Side-chain recognition between a nanobody and a bacterial integrase

The target was an integrase from Pseudomonadota, or possibly one domain of it. The binder was a nanobody, a single antibody domain of 123 residues.

Target sequence: MTSLVSLRGEDDTLWAVIATAGRKSRVANVYRSRADALQDSAWRAQQVSAYEDWLRRSRQPVPHYSVAPIRRADLPKKWSPLPALGFLRGQFI

Starting nanobody sequence: QVQLQESGGGLVQAGSSLRLACAATGSNFKLMLMGWYRQAPGKQRGMVAIIFDDGKTYYADSVKGRFTISRDNAKNTVYLQMNSLKPEDTATYYCHAEVLVYDYGLPRYKGYWGQGTQVTVSS

Modelled complex:
């Protein structure tokens, strides 16, 4: 048996950085490496932390980030990335 | 690939000015966000100033009114004009860029750091 551990799936797997603000979420960025996605997620969280007081005074939801595997087909057809500091320009999600 | 090169650091007296520059080189990239961060010994790296591709800027409270970030899109260069320098501004200053790239058949952001330039402000 050639291993059926979803060889195509592993080759097609992307690691998504998922932004969540309030009840909404989206894929903010993608990577082939889980380690790179985790680094981006940590970087984004650090930036949000630097502006947390401003965000809470503005009564805006504070963005949170997580990492999950996705398949490329799971991205919306018109998907675009979210800049790490987009919330400063009102782009929370 | 993109490379960031900082310049303009040095040793100056308190009250002096310095101008840092960060030049981005490479091919087929668009700078979406650039900024300056600084780190003093024993401290975490902190944001100093950022500038978006539309020209909007944001500053750390400790540098507002003294530092100005600007960009020259023709040269892919970002500047930090630092006026009224204080000993507390002593740090290694790092340029950071978030760049839109097209990988895997997808647009995505990729971050880059410069090597850093030392700014030392003596009394």
């Amino acid at each position: 048996m050639t291993s059926l551990v979803s060889l195509r799936g592993e080759d097609d797997t992307l690691w998504a950085v998922i932004a969540t603000a309030g009840r909404k979420s989206r894929v903010a960025n993608v990577y082939r490496s889980r380690a790179d996605a985790l680094q981006d997620s940590a970087w984004r969280a650090q930036q949000v932390s630097a502006y947390e007081d401003w965000l809470r005074r503005s009564r805006q939801p504070v963005p949170h980030y997580s990492v999950a595997p996705i398949r490329r087909a799971d991205l919306p057809k018109k998907w675009s990335p979210l800049p790490a500091l987009g919330f400063l320009r009102g782009q929370f999600i | 690939q993109v490379q960031l090169q900082e310049s303009g650091g040095g040793l100056v007296q308190a009250g002096s000015s310095l101008r840092l520059a960060c030049a981005a080189t490479g091919s087929n990239f668009k700078l979406m966000l650039m900024g300056w961060y600084r780190q003093a010994p024993g401290k975490q790296r902190g944001m100093v100033a950022i500038i978006f591709d539309d020209g909007k800027t944001y500053y750390a409270d400790s540098v507002k009114g003294r530092f100005t970030i600007s960009r020259d899109n023709a040269k892919n260069t970002v500047y930090l004009q630092m006026n009224s320098l204080k000993p507390e501004d002593t740090a290694t200053y790092y340029c950071h860029a978030e760049v839109l790239v097209y990988d895997y058949g997808l647009p995505r952001y990729k971050g880059y750091w410069g090597q850093g330039t030392q700014v030392t402000v003596s009394s």

Residues are numbered sequentially along each chain, not by an antibody convention. All structures and effects described here came from a predictive model, and real binding may differ.

The site on the target included a helical face bearing Trp43, Gln47 and Tyr51, a stretch from Pro81 to Arg89 rich in prolines and leucines, and a patch formed by Asn29 to Arg32 with Arg72 and Leu75. In the starting design, the nanobody's framework met the helical face. Its second binding loop, CDR2, covered the target's Leu85, Leu88 and Arg89, while its long third loop, CDR3, reached across the prolines to the remaining patch. Each variant was made from the baseline, the best design up to that point, and compared with it.

Gly105Gln, in CDR3, came out behind the starting design in the prediction. The glycine's backbone had formed a hydrogen bond with the target's Arg72, whereas glutamine only grazed that residue. Glycine allows backbone angles that other residues resist, and the loop may have relied on that freedom. A new backbone hydrogen bond from the binder's Tyr109 to the target's Tyr31 did not make up the difference.

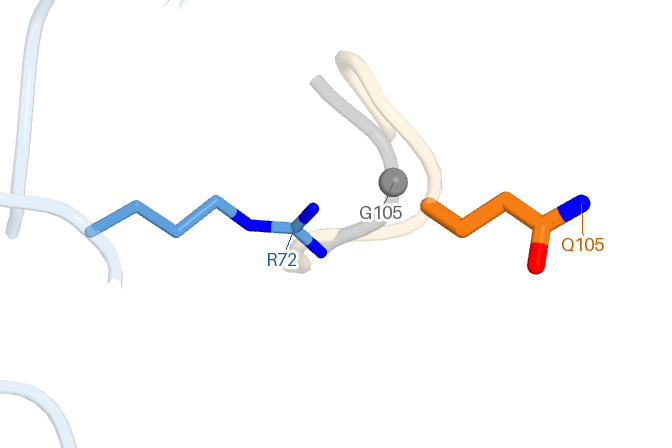
Gly105Gln beside the target's Arg72, with the old residue in gray, the new one in orange and target residues in blue. Dashes in these pictures mark polar contacts in a single prediction; the discussion ignores those that don't recur across predictions.

Arg108Leu, also in CDR3, was predicted to diminish binding. Arginine had lain against the target's Val30 and Tyr31, a reminder that its long side chain can serve as a packing surface. Leucine kept Val30 but exchanged Tyr31 for Trp79, apparently a poor trade.

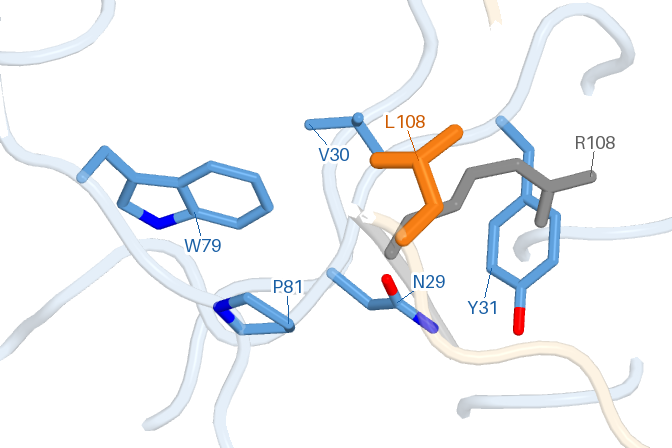
Arg108Leu with the target's Asn29, Val30, Tyr31, Trp79 and Pro81.

The polar replacement Arg108Gln was inferior by the score as well. Glutamine merely brushed the target's Asn29, Val30, Tyr31 and Pro81. Contacts appeared elsewhere, including a hydrogen bond from the binder's Glu98 to the target's Trp43, but they seemed not to compensate for the arginine's close fit.

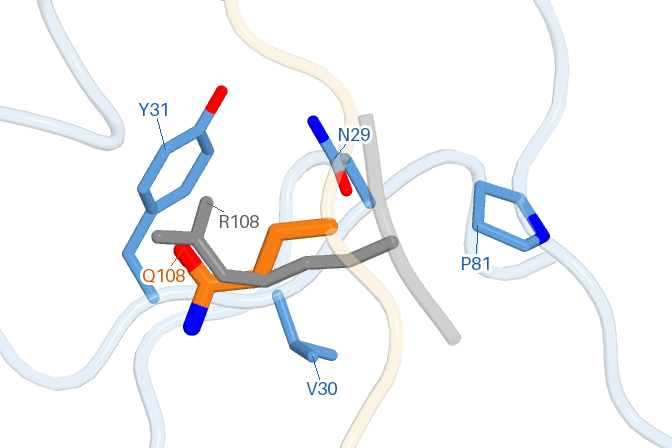
Arg108Gln with the target's Asn29, Val30, Tyr31 and Pro81.

With Tyr104Gly, the design fell behind in the prediction. This CDR3 tyrosine had rested against the target's Tyr31 and Arg32 while its backbone bonded to Arg72. Glycine preserved the backbone bond but lost the ring's contacts. The binder's Arg108 also came close to the target's Arg32, a potentially repulsive pairing of positive charges.

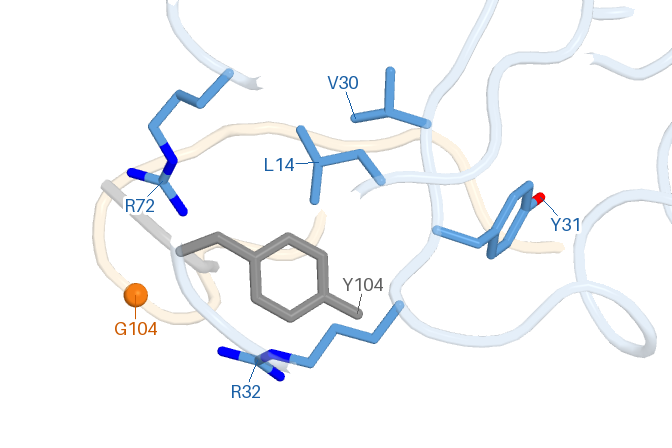
Tyr104Gly among target residues including Tyr31, Arg32 and Arg72.

Gly105Leu was inferior by the score. Like glutamine, leucine gave up the backbone hydrogen bond and made only glancing contact with the target's Arg72. The same result from a polar and a nonpolar residue suggested that the difficulty lay in having a bulky side chain here.

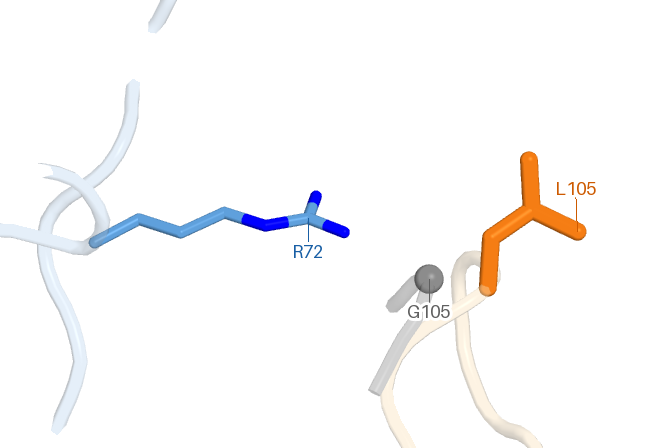
Gly105Leu beside the target's Arg72.

In CDR2, Asp54His lowered predicted binding. Aspartate had formed a salt bridge with the target's Arg89, which the larger, mostly uncharged histidine scarcely reached. The binder's Arg108 also lost contact with the target's Val30, so the cost could not be assigned to the salt bridge alone.

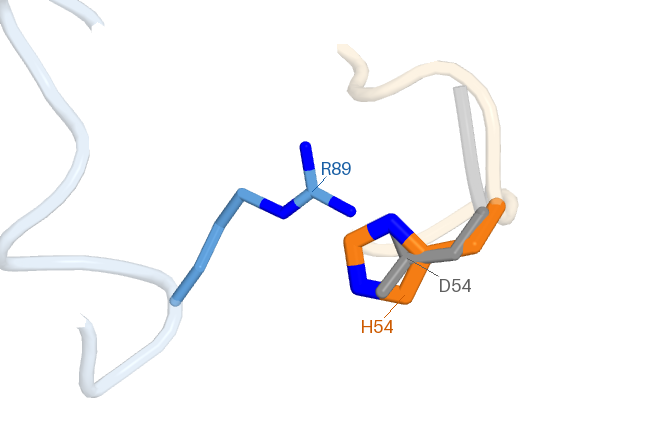
Asp54His beside the target's Arg89.

Next door, Asp53Tyr left the score essentially unchanged and was not carried forward. This aspartate had also paired with the target's Arg89, and tyrosine found no lasting partner. The bridge appeared dispensable, perhaps because the binder's Asp54 remained available to balance the charge.

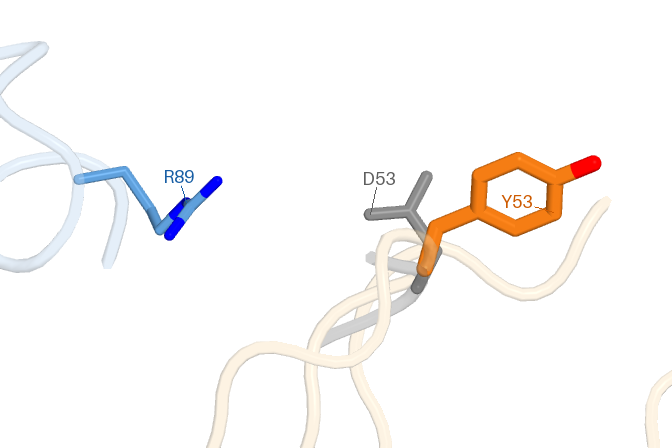
Asp53Tyr near the target's Arg89.

Tyr104Gln came out behind in the prediction. The backbone bond to the target's Arg72 survived, but the contacts with Tyr31 and Arg32 did not. The surrounding loop adjusted: the binder's Asp103 gained a salt bridge with the target's Arg32, and its Leu106 moved from the target's Leu75 to Leu14. The new charge pair apparently could not replace the aromatic ring.

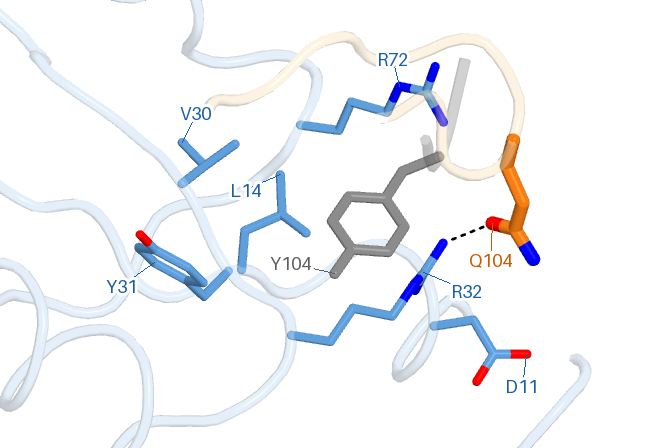
Tyr104Gln among target residues including Leu14, Tyr31, Arg32 and Arg72.

Glu98Leu, near the base of CDR3, was far inferior by the score. Glutamate had fitted against the target's Pro83 and Ala84 and formed a hydrogen bond with the Ala84 backbone. With leucine, the model could not place the nanobody reliably, so no new contacts could be interpreted. A branched hydrocarbon cannot satisfy a backbone polar group, which may have contributed.

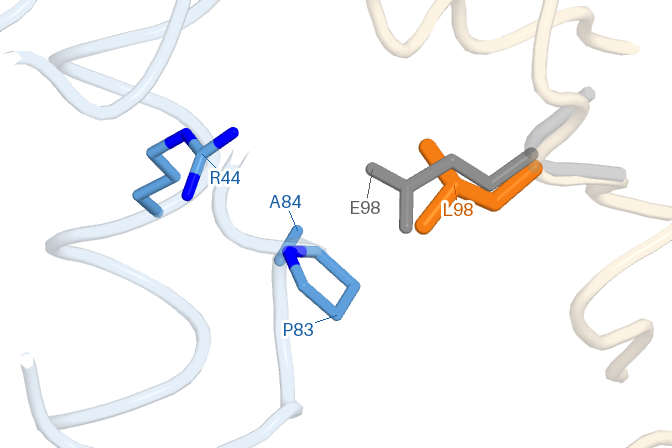
Glu98Leu with the target's Arg44, Pro83 and Ala84.

Glu98Gln finished level with the baseline in the prediction, and glutamate was retained. Glutamine reproduced both the fit against the target's Pro83 and Ala84 and the hydrogen bond. Shape and hydrogen bonding therefore seemed to matter more here than negative charge.

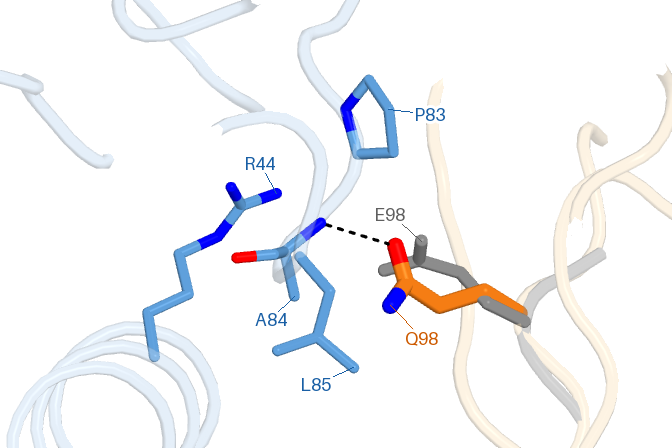
Glu98Gln with the target's Arg44, Pro83, Ala84 and Leu85.

Asp54Gly made no appreciable difference to predicted binding and was set aside. The salt bridge with the target's Arg89 disappeared, and glycine made no persistent contact in its place. Since this loss was tolerated, the earlier penalty for histidine probably reflected its bulk or the accompanying shift in CDR3.

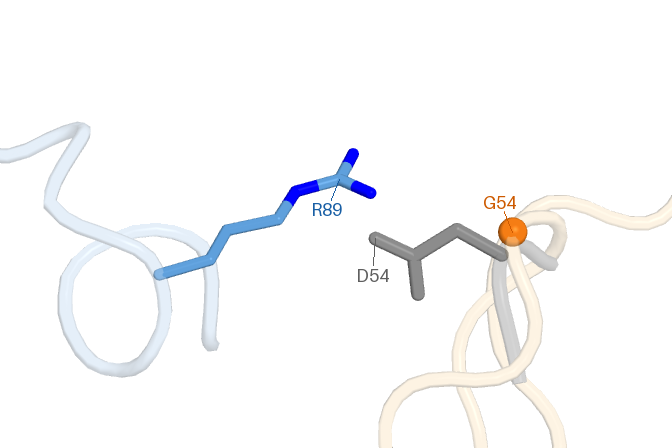
Asp54Gly near the target's Arg89.

The CDR2 replacement Phe52Ile was predicted to diminish binding. Phenylalanine had touched the target's Leu85 and Arg89, while isoleucine reached only Arg89. Isoleucine branches close to the backbone, and that shape may have kept it from covering the nonpolar Leu85.

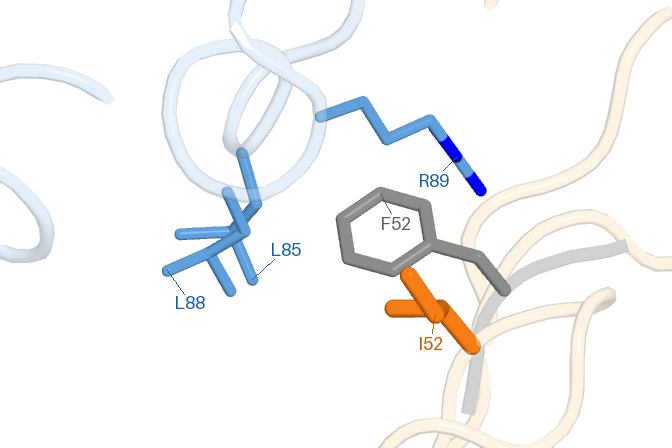
Phe52Ile with the target's Leu85, Leu88 and Arg89.

Glu98Met proved inferior by the score. Methionine still lay against the target's Pro83 and Ala84 but made no hydrogen bond, and the binder's Arg108 lost touch with the target's Val30. Together with the leucine and glutamine variants, this pointed to a need for a polar tip at position 98.

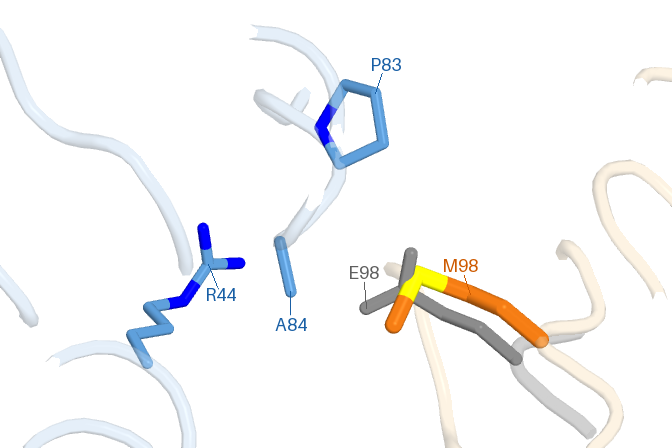
Glu98Met with the target's Arg44, Pro83 and Ala84.

Tyr104Asn also trailed the baseline in the prediction. Asparagine maintained the backbone bond to the target's Arg72 but left Tyr31 and Arg32 uncovered. Glycine and glutamine had done the same, which implicated the tyrosine's broad side chain as the valuable feature.

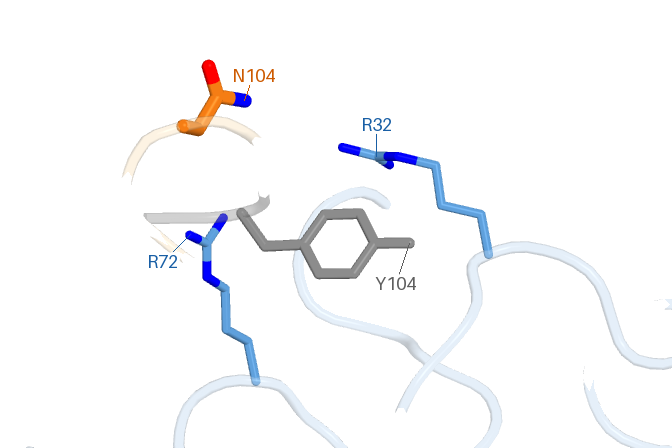
Tyr104Asn with the target's Arg32 and Arg72, the old binder being laid onto the new pose.

Phe52Leu was predicted to boost binding and became the new baseline. Unlike isoleucine, leucine held on to the target's Leu85, although its contact with Arg89 lapsed, as did the salt bridge from the binder's Asp54. Two hydrogen bonds appeared, one from the binder's Glu98 to the target's Leu85 backbone and one from the backbone of framework Arg45 to the target's Gln46. A smaller residue that still reached Leu85 may have let the nanobody settle more favorably.

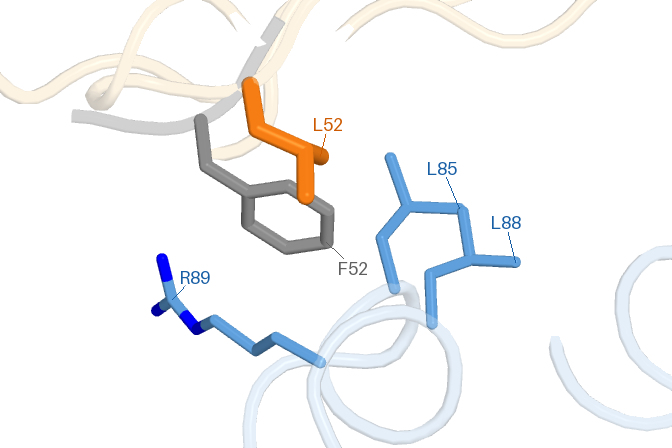
Phe52Leu with the target's Leu85, Leu88 and Arg89.

On this baseline, Arg108Leu came out far behind in the prediction. Leucine touched the target's Trp79 but neither Val30 nor Tyr31. The binder's Leu52 and Glu98 also lost their hold on the target's Leu85, suggesting that a disturbance in CDR3 could spread across the interface.

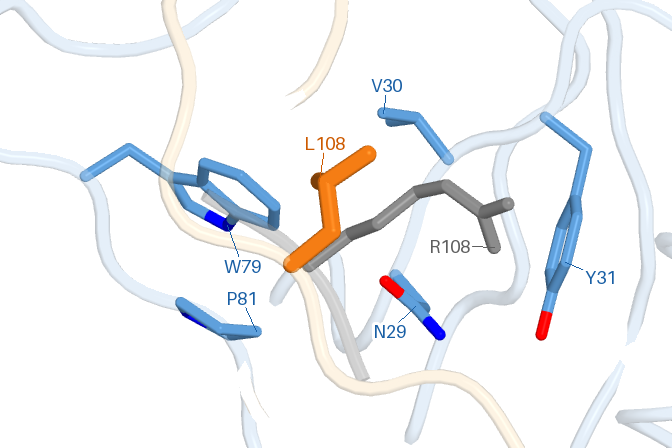
Arg108Leu in the Leu52 design, with the target's Asn29, Val30, Tyr31, Trp79 and Pro81.

Arg108Gln, made on the same baseline, was inferior by the score. Glutamine formed a hydrogen bond with the target's Val30 backbone in place of the arginine's snug contact with Val30 and Tyr31. The binder's Leu33 and Leu106 picked up the target's Pro83 and Leu14, respectively, but its Leu52 again parted from Leu85. Neither substitute seemed able to seat the loop as arginine did.

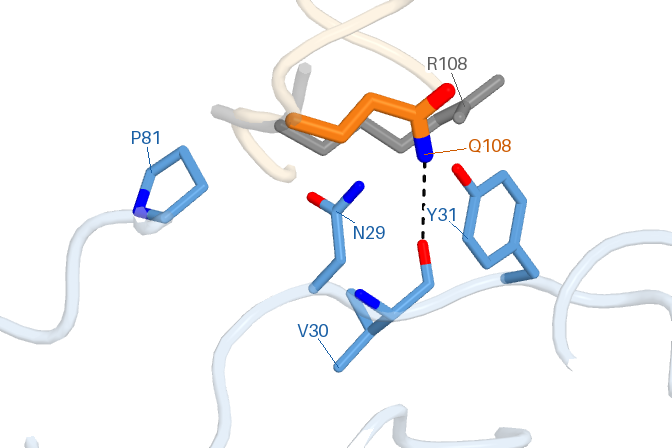
Arg108Gln in the Leu52 design, with the target's Asn29, Val30, Tyr31 and Pro81.

Ile50Val, in CDR2, came out ahead in the prediction and joined Phe52Leu in the baseline. Isoleucine had by then been touching the target's Leu85 and Leu88. Valine, one carbon smaller, kept only Leu85, while the binder's Leu33 in CDR1 gained contact with the target's Pro83. The trimming may have eased crowding, though the contacts alone did not establish why it helped.

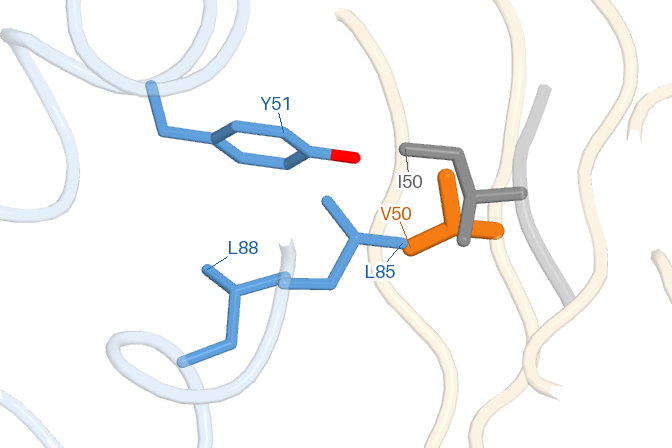
Ile50Val with the target's Tyr51, Leu85 and Leu88.

Leu106Tyr, in CDR3, reduced predicted binding. Leucine had nestled against the target's Arg72 and Leu75. Tyrosine kept Arg72 but traded Leu75 for Leu14 and Val30, and the binder's Tyr104 lost contact with the target's Tyr31. The larger ring probably gained its new partners at its neighbor's expense.

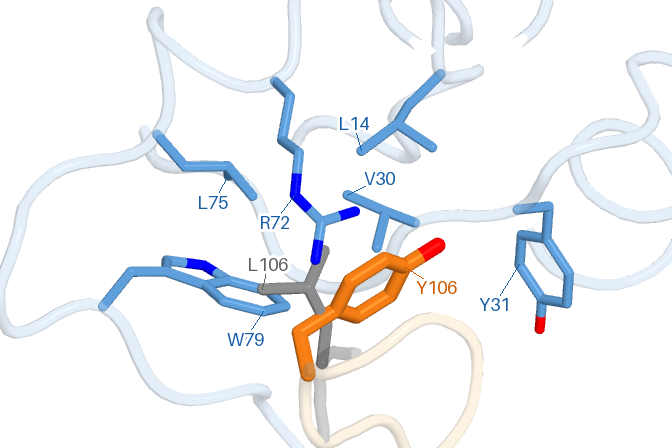
Leu106Tyr among target residues including Leu14, Val30, Tyr31, Arg72 and Leu75.

The best design overall was Ile50Val + Phe52Leu. It was far superior to the starting nanobody by the score, although its interface was modelled with only moderate confidence. In that structure, the binder's Leu52 touched the target's Leu85, Leu88 and Arg89 together.

Final nanobody sequence: QVQLQESGGGLVQAGSSLRLACAATGSNFKLMLMGWYRQAPGKQRGMVAVILDDGKTYYADSVKGRFTISRDNAKNTVYLQMNSLKPEDTATYYCHAEVLVYDYGLPRYKGYWGQGTQVTVSS

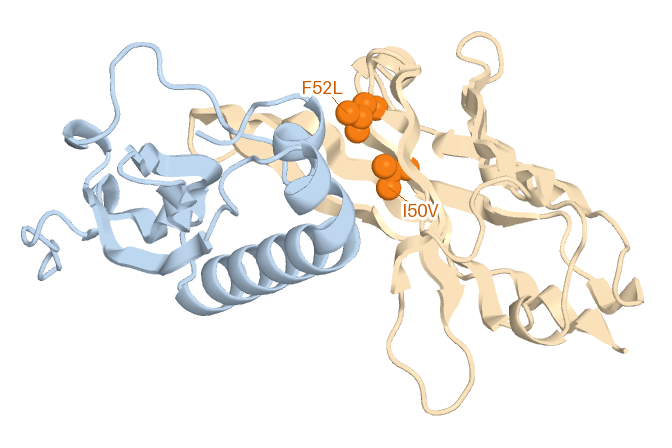
The whole final complex, with the target in pale blue, the binder in pale orange and the Ile50Val and Phe52Leu side chains as orange spheres.

For this target, the predictions favored modestly sized nonpolar side chains around its Leu85, namely valine at binder position 50 and leucine, rather than phenylalanine or isoleucine, at 52. At binder position 98 they favored glutamate or glutamine, able to lie along the target's Pro83 and bond to the Ala84 backbone, over nonpolar residues. Further along CDR3 they preferred Tyr104 against the target's Tyr31 and Arg32, glycine at 105, leucine at 106 near the target's Leu75, and Arg108 across the target's Val30 and Tyr31. Either salt bridge to the target's Arg89 could be given up singly, although histidine at binder position 54 was disfavored. The binder's Tyr37, Met47, Tyr58, His96, Pro107, Tyr109 and Trp113 also carried the modelled interface but were never varied. The changes the predictions argued against most consistently were removing the hydrogen bond at 98, shrinking 104 or 108, and adding bulk at 105.